The target is an N-acetyltransferase domain-containing protein from Roseivirga.

Target sequence: MESRLKSDDLGGEFQVWEGEAKVAYMMFSKPFADRIIIQHTQVDQSQKGKGLGKLLFDQMIDYATKNGLLVVPRCNFTQRMFEKYPEYRGLL

Starting nanobody, numbered sequentially along the chain: QVQLVESGGGLVQVGGSLRLSCVVSGSTASLNFTGWYRQAPGKRREMVADINDEGEGNYAGSVKGRFTISRDNAKKTSYLQMNNVKPEDTGVYYCRLNQDDIYWGQGTQVTVSS

This is the structural model for those sequences.
């Protein structure tokens, strides 16, 4: 499995690939310089139970931390992950 | 290949209305993650509105209550309804699609006259 980020200065997509198939992704926008808005998280149904959602969440946390960005979770998955891992709530 | 074509721009009087369209070709995915951006002369391109997979729109504070984003997946078209326009809404409006990669249209000019 391979993690990728496709982005520009206005947003992008965290991705997990298995060969040539994108099997999970998390989409975000960056309407302001200091934050990202997490719009959607999708895990391919055949890949459920493999922790790909957590992998995407961890990629997003690392990206936001490295770039000094706050996070606005607009998707249910990301909201639940911030509830489950309160140590990251300082990014909200 | 994915292409985005904006249309519907033009001259509109203050307080007037205008509807922009963005037709997407070459995409096999839904339009659930489209957005509209604008760039005024001498300013950075800024987000105006985007729409999530549940059909919920997000809006810049400067346009909230005046603009509405929507989509027609059968026509592969995203819409931006602009109501009660103001001079500060003048600029080039761009459609953005986030699908495996990032795609932009070429833009359509909106000019608000007093």
């Amino acid at each position: 499995m391979e993690s990728r980020l496709k982005s520009d200065d206005l947003g992008g997509e965290f991705q997990v690939w298995e060969g040539e198939a994108k099997v999970a992704y998390m989409m975000f926008s960056k309407p302001f310089a200091d934050r990202i808005i997490i719009q959607h998280t999708q895990v391919d149904q055949s890949q459920k139970g493999k922790g790909l959602g957590k992998l995407l969440f961890d990629q997003m946390i690392d990206y936001a931390t490295k770039n000094g960005l706050l996070v606005v979770p607009r998707c249910n998955f990301t909201q639940r992950m911030f509830e489950k891992y309160p140590e990251y709530r300082g990014l909200l | 290949q994915v292409q985005l074509v904006e249309s519907g721009g033009g001259l509109v009087q203050v307080g007037g209305s205008l509807r922009l369209s963005c037709v997407v070709s070459g995409s096999t995915a839904s339009l659930n993650f489209t957005g509209w951006y604008r760039q005024a002369p001498g300013k950075r391109r800024e987000m105006v509105a985007d729409i999530n997979d549940e059909g919920e729109g997000n809006y810049a504070g400067s346009v909230k209550g005046r603009f509405t984003i929507s989509r027609d997946n059968a026509k592969k078209t995203s819409y931006l309804q602009m109501n009660n326009v103001k001079p500060e809404d003048t600029g080039v409006y761009y459609c953005r699609l986030n699908q495996d990669d990032i795609y932009w249209g070429q833009g359509t000019q909106v000019t608000v006259s007093s």

All structures and effects described here are computed predictions, and none has been confirmed by experiment.

The first mutant combines Phe33Glu and Asp50Arg. In the starting nanobody, Phe33 of CDR1 rests against target Met27 and His40, and Asp50 of CDR2 hydrogen-bonds to target Gln39. The mutant is predicted to bind far worse, with no reliable placement on the target. Putting a charge into a packing site and reversing the charge of a hydrogen-bond acceptor are both plausible causes.

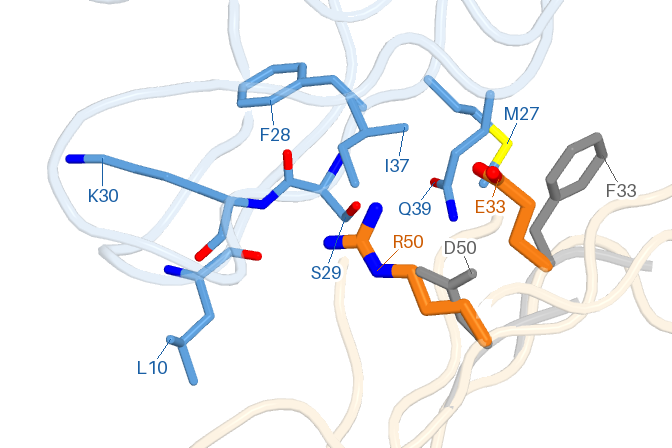
Phe33Glu and Asp50Arg overlaid on the starting pose near target Met27 and Gln39, with old side chains gray, new ones orange and target residues blue. Only one of the repeated predictions is pictured each time, with dashes for its possible hydrogen bonds; the discussion ignores those that don't recur across predictions.

Asp50Thr, Glu54Tyr and Ile102Asp alter the same partner of target Gln39, a CDR2 glutamate without lasting contacts, and a CDR3 isoleucine lying against target Ser7 and Asp8. Predicted binding is greatly reduced. No dependable complex emerges, though an aspartate at 102 might be repelled by target Asp8.

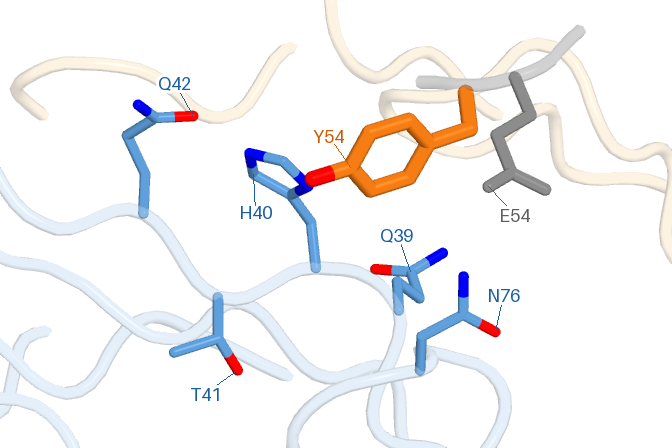
Glu54Tyr overlaid on the starting pose near target His40 and Gln42.

Glu54Thr changes that free glutamate, while Asn98Trp replaces a CDR3 residue that hydrogen-bonds to the backbone of target Gly12 and touches target Met27. The pair is expected to hurt badly. The binding mode becomes uncertain, perhaps because an indole cannot fit where a small amide approaches the target backbone.

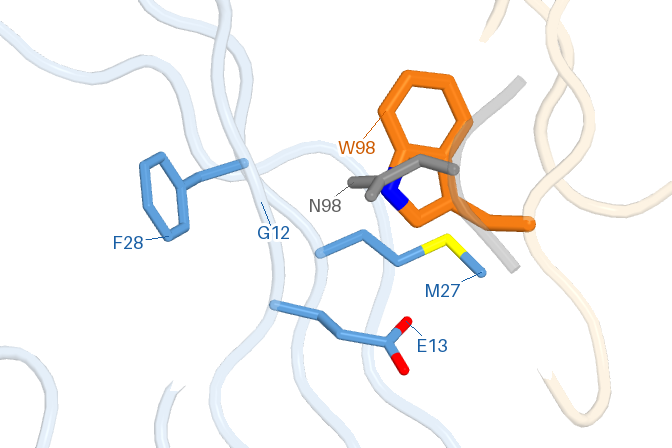
Asn98Trp beside target Gly12, Glu13 and Met27.

Asn58Arg, at an unengaged CDR2 position, is joined by Asp100Asn and Ile102Arg. Binder Asp100 forms a salt bridge with target Lys22, lies near target Glu13 and bonds through its backbone to target Gln15; binder Ile102 meets target Ser7 and Asp8. The combination is predicted to be severely damaging. Its contacts cannot be assigned, but removing the salt bridge may cost more than relieving the repulsion from Glu13 gains.

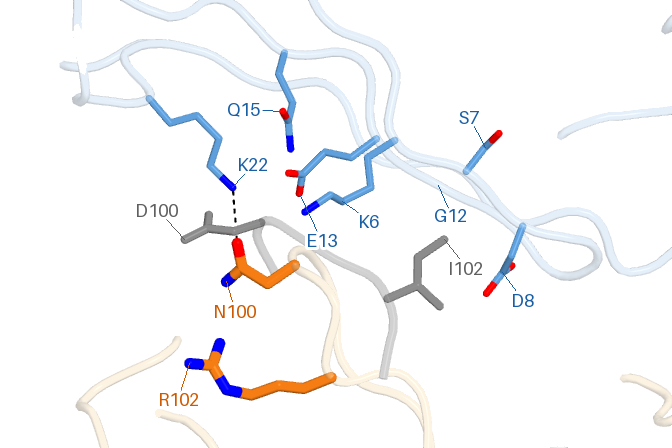
Asp100Asn and Ile102Arg with target Ser7, Asp8, Glu13 and Lys22.

Asn32Ser, Glu56Val and Gln99Ser change one residue in each CDR, none in steady contact with the target. This mutant is predicted to bind far better and becomes the current lead. The backbone of Ser99 hydrogen-bonds to target Gln15 and Lys22, while Ser32 grazes target Lys22 and Tyr25, and Val56 grazes target His40. Binder Ser30 and Leu31 also gain hydrogen bonds with Lys22. Smaller side chains probably let the loops settle closer, although no single mutation can be credited.

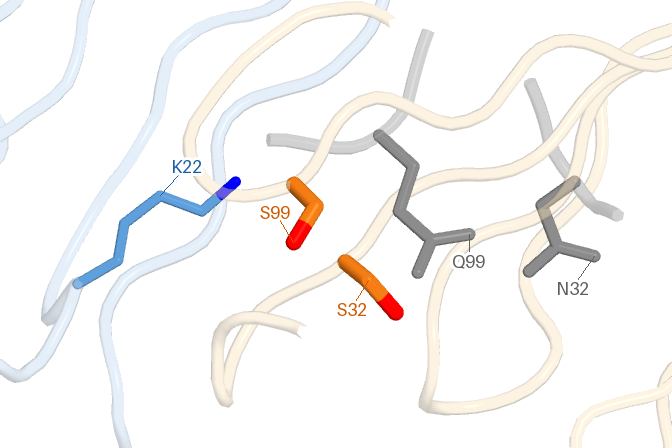
Gln99Ser and Asn32Ser around target Lys22.

In the current lead, Ser99 makes those backbone bonds and Ile102 lies against target Lys6 and Ser7. With Ser99Gly and Ile102Pro, predicted binding is sharply reduced, and no trustworthy pose remains. Glycine loosens a backbone, whereas proline constrains it and removes an amide hydrogen, so either could distort CDR3.

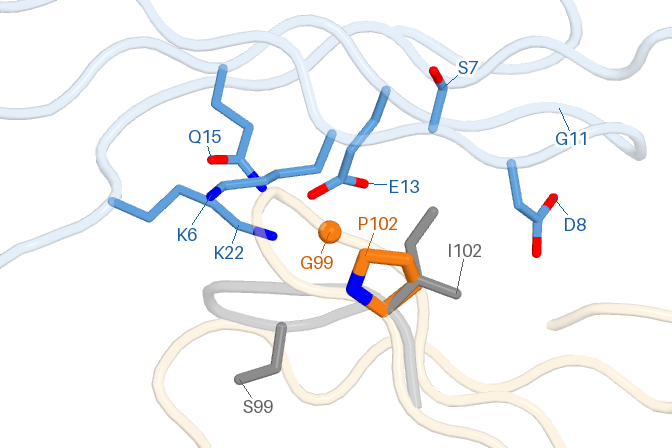
Ser99Gly and Ile102Pro overlaid on the lead's pose near target Lys6, Ser7, Gln15 and Lys22.

Phe33Val removes a ring that contacts target Tyr25, Met27 and His40, and Asp100Pro replaces a residue now resting on target Trp17. The mutant is predicted to bind worse. Pro100 still meets Trp17, but Val33 has no stable partner, and binder Ser30 and Leu31 lose their hold on target Lys22. CDR1 appears to pull away in this combination.

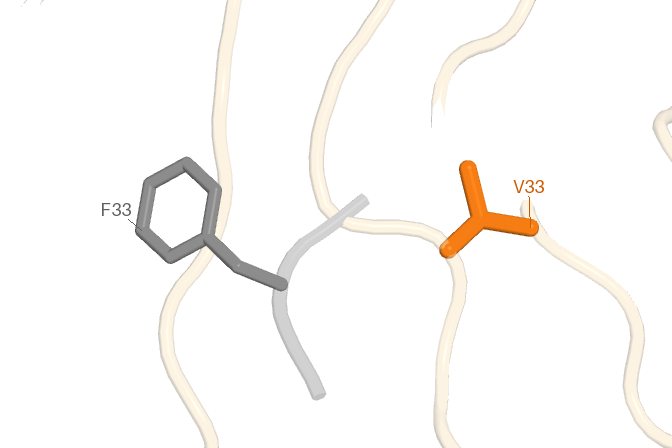
Phe33Val with the earlier binder overlaid on the new pose and no target residue near enough to draw.

Glu54Asp shortens a side chain that skims target Gln42, and Ile102Ser replaces the hydrocarbon against target Lys6 and Ser7. Together they are expected to hurt greatly. The nanobody cannot be placed reliably; lost nonpolar packing at 102 is a reasonable suspect.

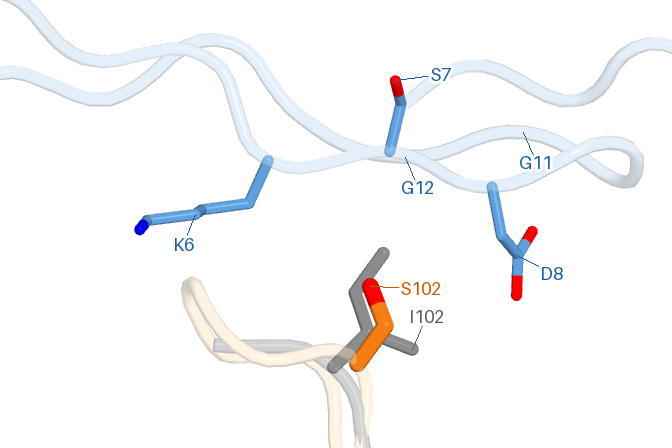
Ile102Ser overlaid on the lead's pose beside target Lys6, Ser7 and Asp8.

Asp53Gln and Asp100Trp affect, respectively, a CDR2 hydrogen bond to target Gln42 and the CDR3 contact with target Trp17. They are predicted to be highly damaging. No convincing arrangement results, possibly because the larger side chains crowd their partners.

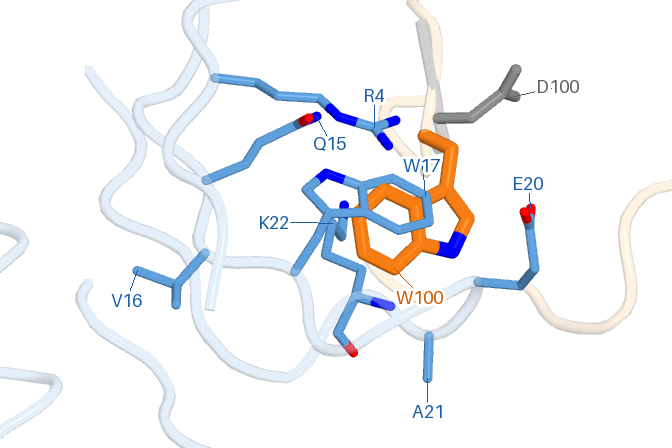
Asp100Trp overlaid on the lead's pose near target Gln15, Trp17 and Lys22.

Thr28Val alters a CDR1 residue with no regular partner, and Glu54Leu alters the one skimming target Gln42. Predicted binding is improved, and both mutations enter the current lead. Val28 stays unengaged and Leu54 only brushes Gln42, but binder Leu31 now also reaches Gln42, and the backbone of binder Asp100 bonds to target Gln15. The benefit may be indirect, since the mutated residues' own contacts do not explain it.

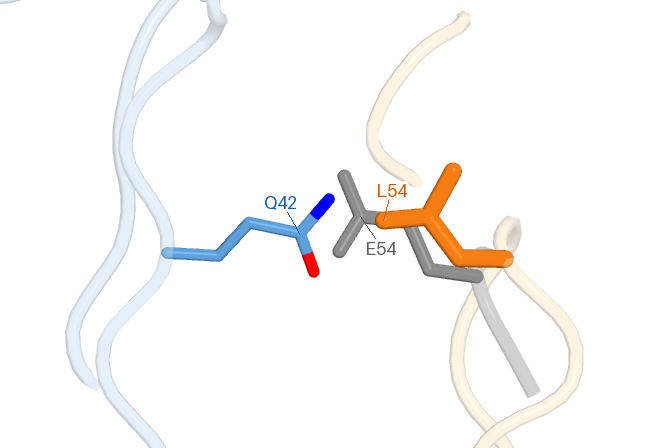
Glu54Leu beside target Gln42.

Phe33Tyr adds a hydroxyl to the ring on target Tyr25, Met27 and His40, while Leu54Tyr enlarges the neighbor of target Gln42. Predicted binding is essentially unchanged, so the current lead stands. Tyr33 keeps the same partners and Tyr54 leans on Gln42, but binder Asp53 loses its hydrogen bond there. Gain and loss may cancel.

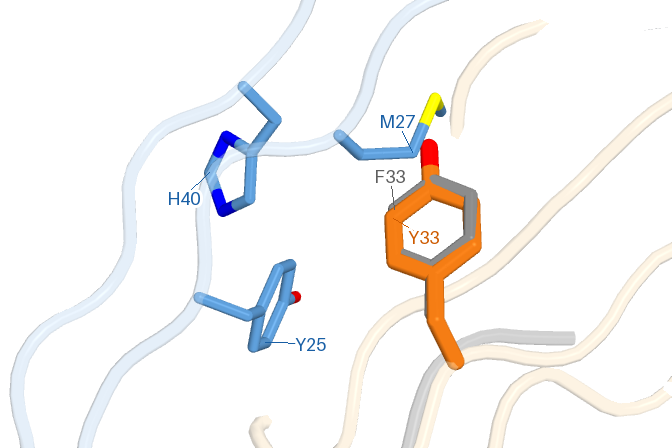
Phe33Tyr against target Tyr25, Met27 and His40.

Leu31Ser trims a CDR1 residue spread across target Lys22 through Tyr25, Gln42 and Asp44, and Leu54Gly removes the side chain near Gln42. This mutant is predicted to bind worse. Ser31 retains its backbone bond to Lys22 and its packing with Lys22 and Tyr25, Gly54 loses contact, and binder Asp100 no longer bonds to target Gln15. Removing both leucines may leave the area around Gln42 too bare.

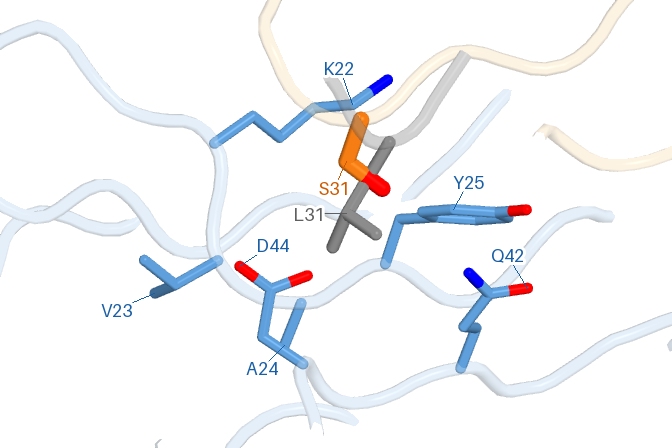
Leu31Ser with target Lys22, Tyr25, Gln42 and Asp44.

Leu54Lys puts a charge at the light contact with target Gln42, and Ser99Thr branches the residue bonded to target Gln15 and Lys22. The pair is expected to hurt. Both positions keep their contacts, yet binder Leu31 and Asp53 disengage from Gln42, suggesting a small unfavorable shift of the loops.

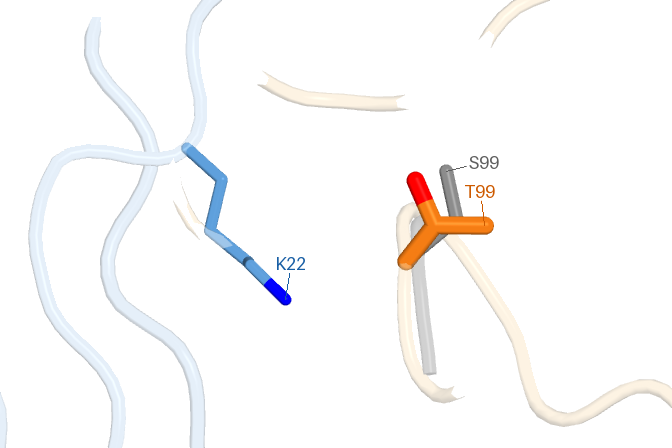
Ser99Thr near target Lys22.

Asp101Asn neutralizes a CDR3 residue at the edge of target Lys6, and Ile102Val shortens the side chain on target Lys6 and Ser7. Predicted binding is reduced. Those contacts persist, but binder Leu31 and Asp53 lose target Gln42 while packing appears elsewhere, including binder Ala29 on target Trp17. Weaker attraction to Lys6 or a subtly altered fit could be responsible.

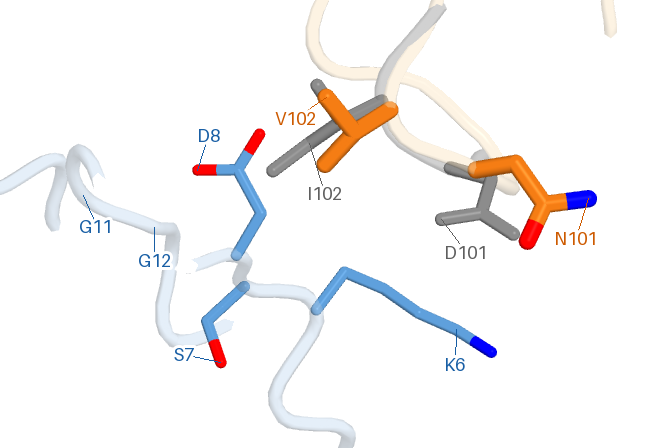
Ile102Val and Asp101Asn beside target Lys6, Ser7 and Asp8.

Leu31Asp, Asp50Ser and Ile102Thr change the broad contact around target Lys22 and Asp44, a glancing contact with target Met27, and the packing on target Lys6 and Ser7. The set is predicted to be very damaging and yields no credible pose. An acid near Asp44 and added polarity at binder position 102 are both possible liabilities.

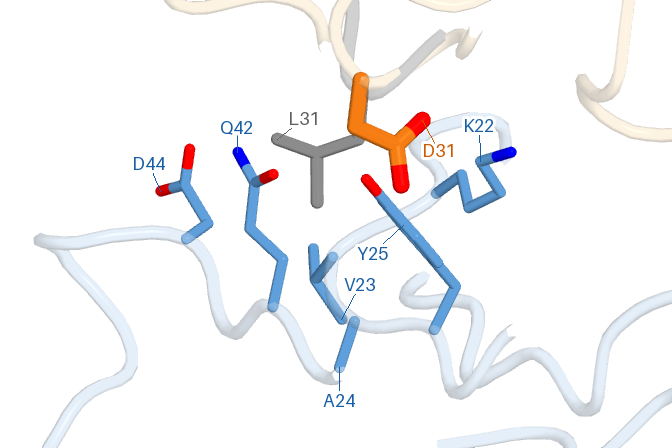
Leu31Asp overlaid on the lead's pose near target Lys22, Tyr25 and Asp44.

Ala29Glu, Phe33Tyr and Ser99Arg replace an alanine just reaching target Lys22, the ring on target Tyr25, Met27 and His40, and the serine bonded to target Gln15 and Lys22. The mutant is predicted to bind much worse. Arg99 preserves the backbone bonds, but Glu29 finds no partner, Tyr33 keeps only Met27, and binder Leu31 lets go of Lys22. Because Tyr33 is tolerated in an earlier mutant, the longer side chains at 29 and 99 are likelier causes.

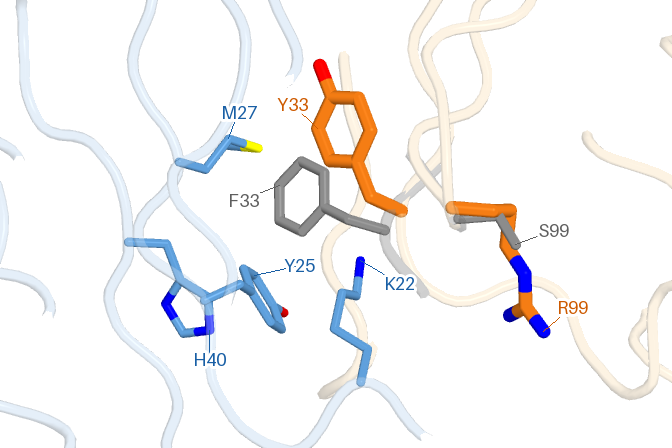
Ser99Arg and Phe33Tyr with target Lys22, Tyr25, Met27 and His40.

Leu31Ser and Phe33Val shrink two CDR1 residues that share target Tyr25, the leucine also covering target Lys22 and Gln42, and the phenylalanine target Met27 and His40. The pair is predicted to be advantageous and joins the current lead. Ser31 keeps the backbone bond to Lys22, and Val33 retains the ring's partners. Binder Asn58 gains hydrogen bonds to target His40 and the Gln39 backbone, and binder Leu54 settles onto Gln42, although CDR3 gives up bonds to target Glu13 and Gln15. A slimmer CDR1 may let CDR2 approach. Each mutation appears earlier in a mutant predicted to bind worse, so its effect seems to depend on the surrounding sequence.

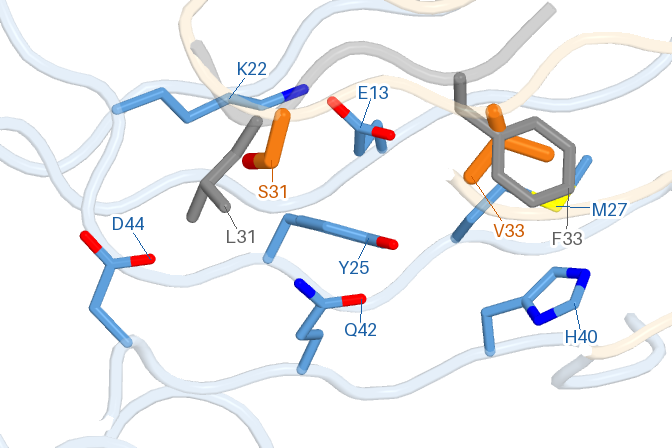
Leu31Ser and Phe33Val with target Lys22, Tyr25, Met27, His40 and Gln42.

Ser31Ala changes the residue on target Lys22 and Tyr25; Asn98His, one lightly touching target Gly12, Glu13, Lys22 and Met27; and Asp101Gln, one grazing target Lys6. Predicted binding is strongly reduced. The nanobody adopts a different pose, with Ala31 on target His40, His98 bonded to Glu13 and lying against Gly12 and Met27, and Gln101 unengaged. These new contacts apparently fail to compensate for the arrangement they replace.

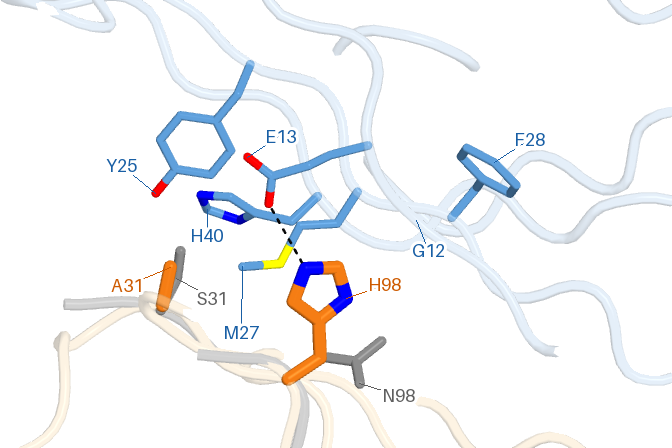
Asn98His and Ser31Ala near target Gly12, Glu13, Met27 and His40, with the earlier binder overlaid on the new pose.

The best design carries Thr28Val, Leu31Ser, Asn32Ser, Phe33Val, Glu54Leu, Glu56Val and Gln99Ser. It has a confidently modelled interface and is predicted to bind far better than the starting nanobody.

Its sequence is: QVQLVESGGGLVQVGGSLRLSCVVSGSVASSSVTGWYRQAPGKRREMVADINDLGVGNYAGSVKGRFTISRDNAKKTSYLQMNNVKPEDTGVYYCRLNSDDIYWGQGTQVTVSS

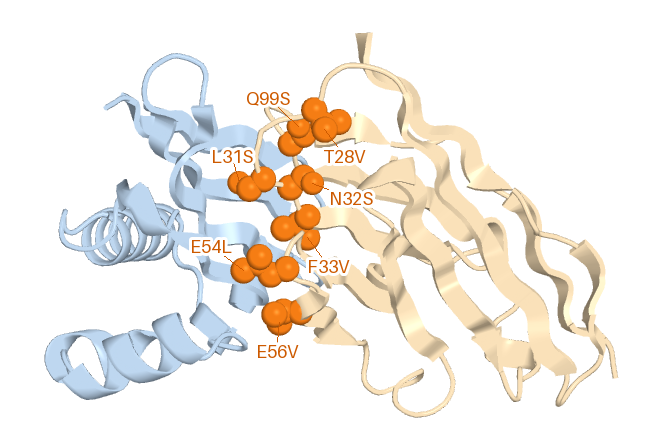
The whole final complex, with the target pale blue, the binder pale orange and side chains that differ from the start as orange spheres.

The predictions favor a binder whose loops lie close to the target's strands. Compact residues at binder positions 29 to 32 and serine at 99 suit the hydrogen bonds around target Lys22 and Gln15, which rely heavily on backbone atoms. Position 33 needs an uncharged packing group for target Tyr25, Met27 and His40: an aromatic ring serves, and valine does well when paired with Ser31. In CDR2, nonpolar Leu54 and Val56 cover target Gln42 and His40, while polar Asp50, Asp53 and Asn58 supply hydrogen bonds along that stretch.

The favored design also keeps Asp100 on target Trp17 and Ile102 on target Ser7 and Asp8. Binder Arg96 pairs with Asp8, and framework Tyr37, Arg45 and Trp104 surround target Leu10, although no mutant tests these residues. The predictions argue against acids at 29, 31 or 33, bulky residues at 98 to 100, and replacement of Asp50 or Ile102, with the caution that each of these changes is seen only alongside other mutations.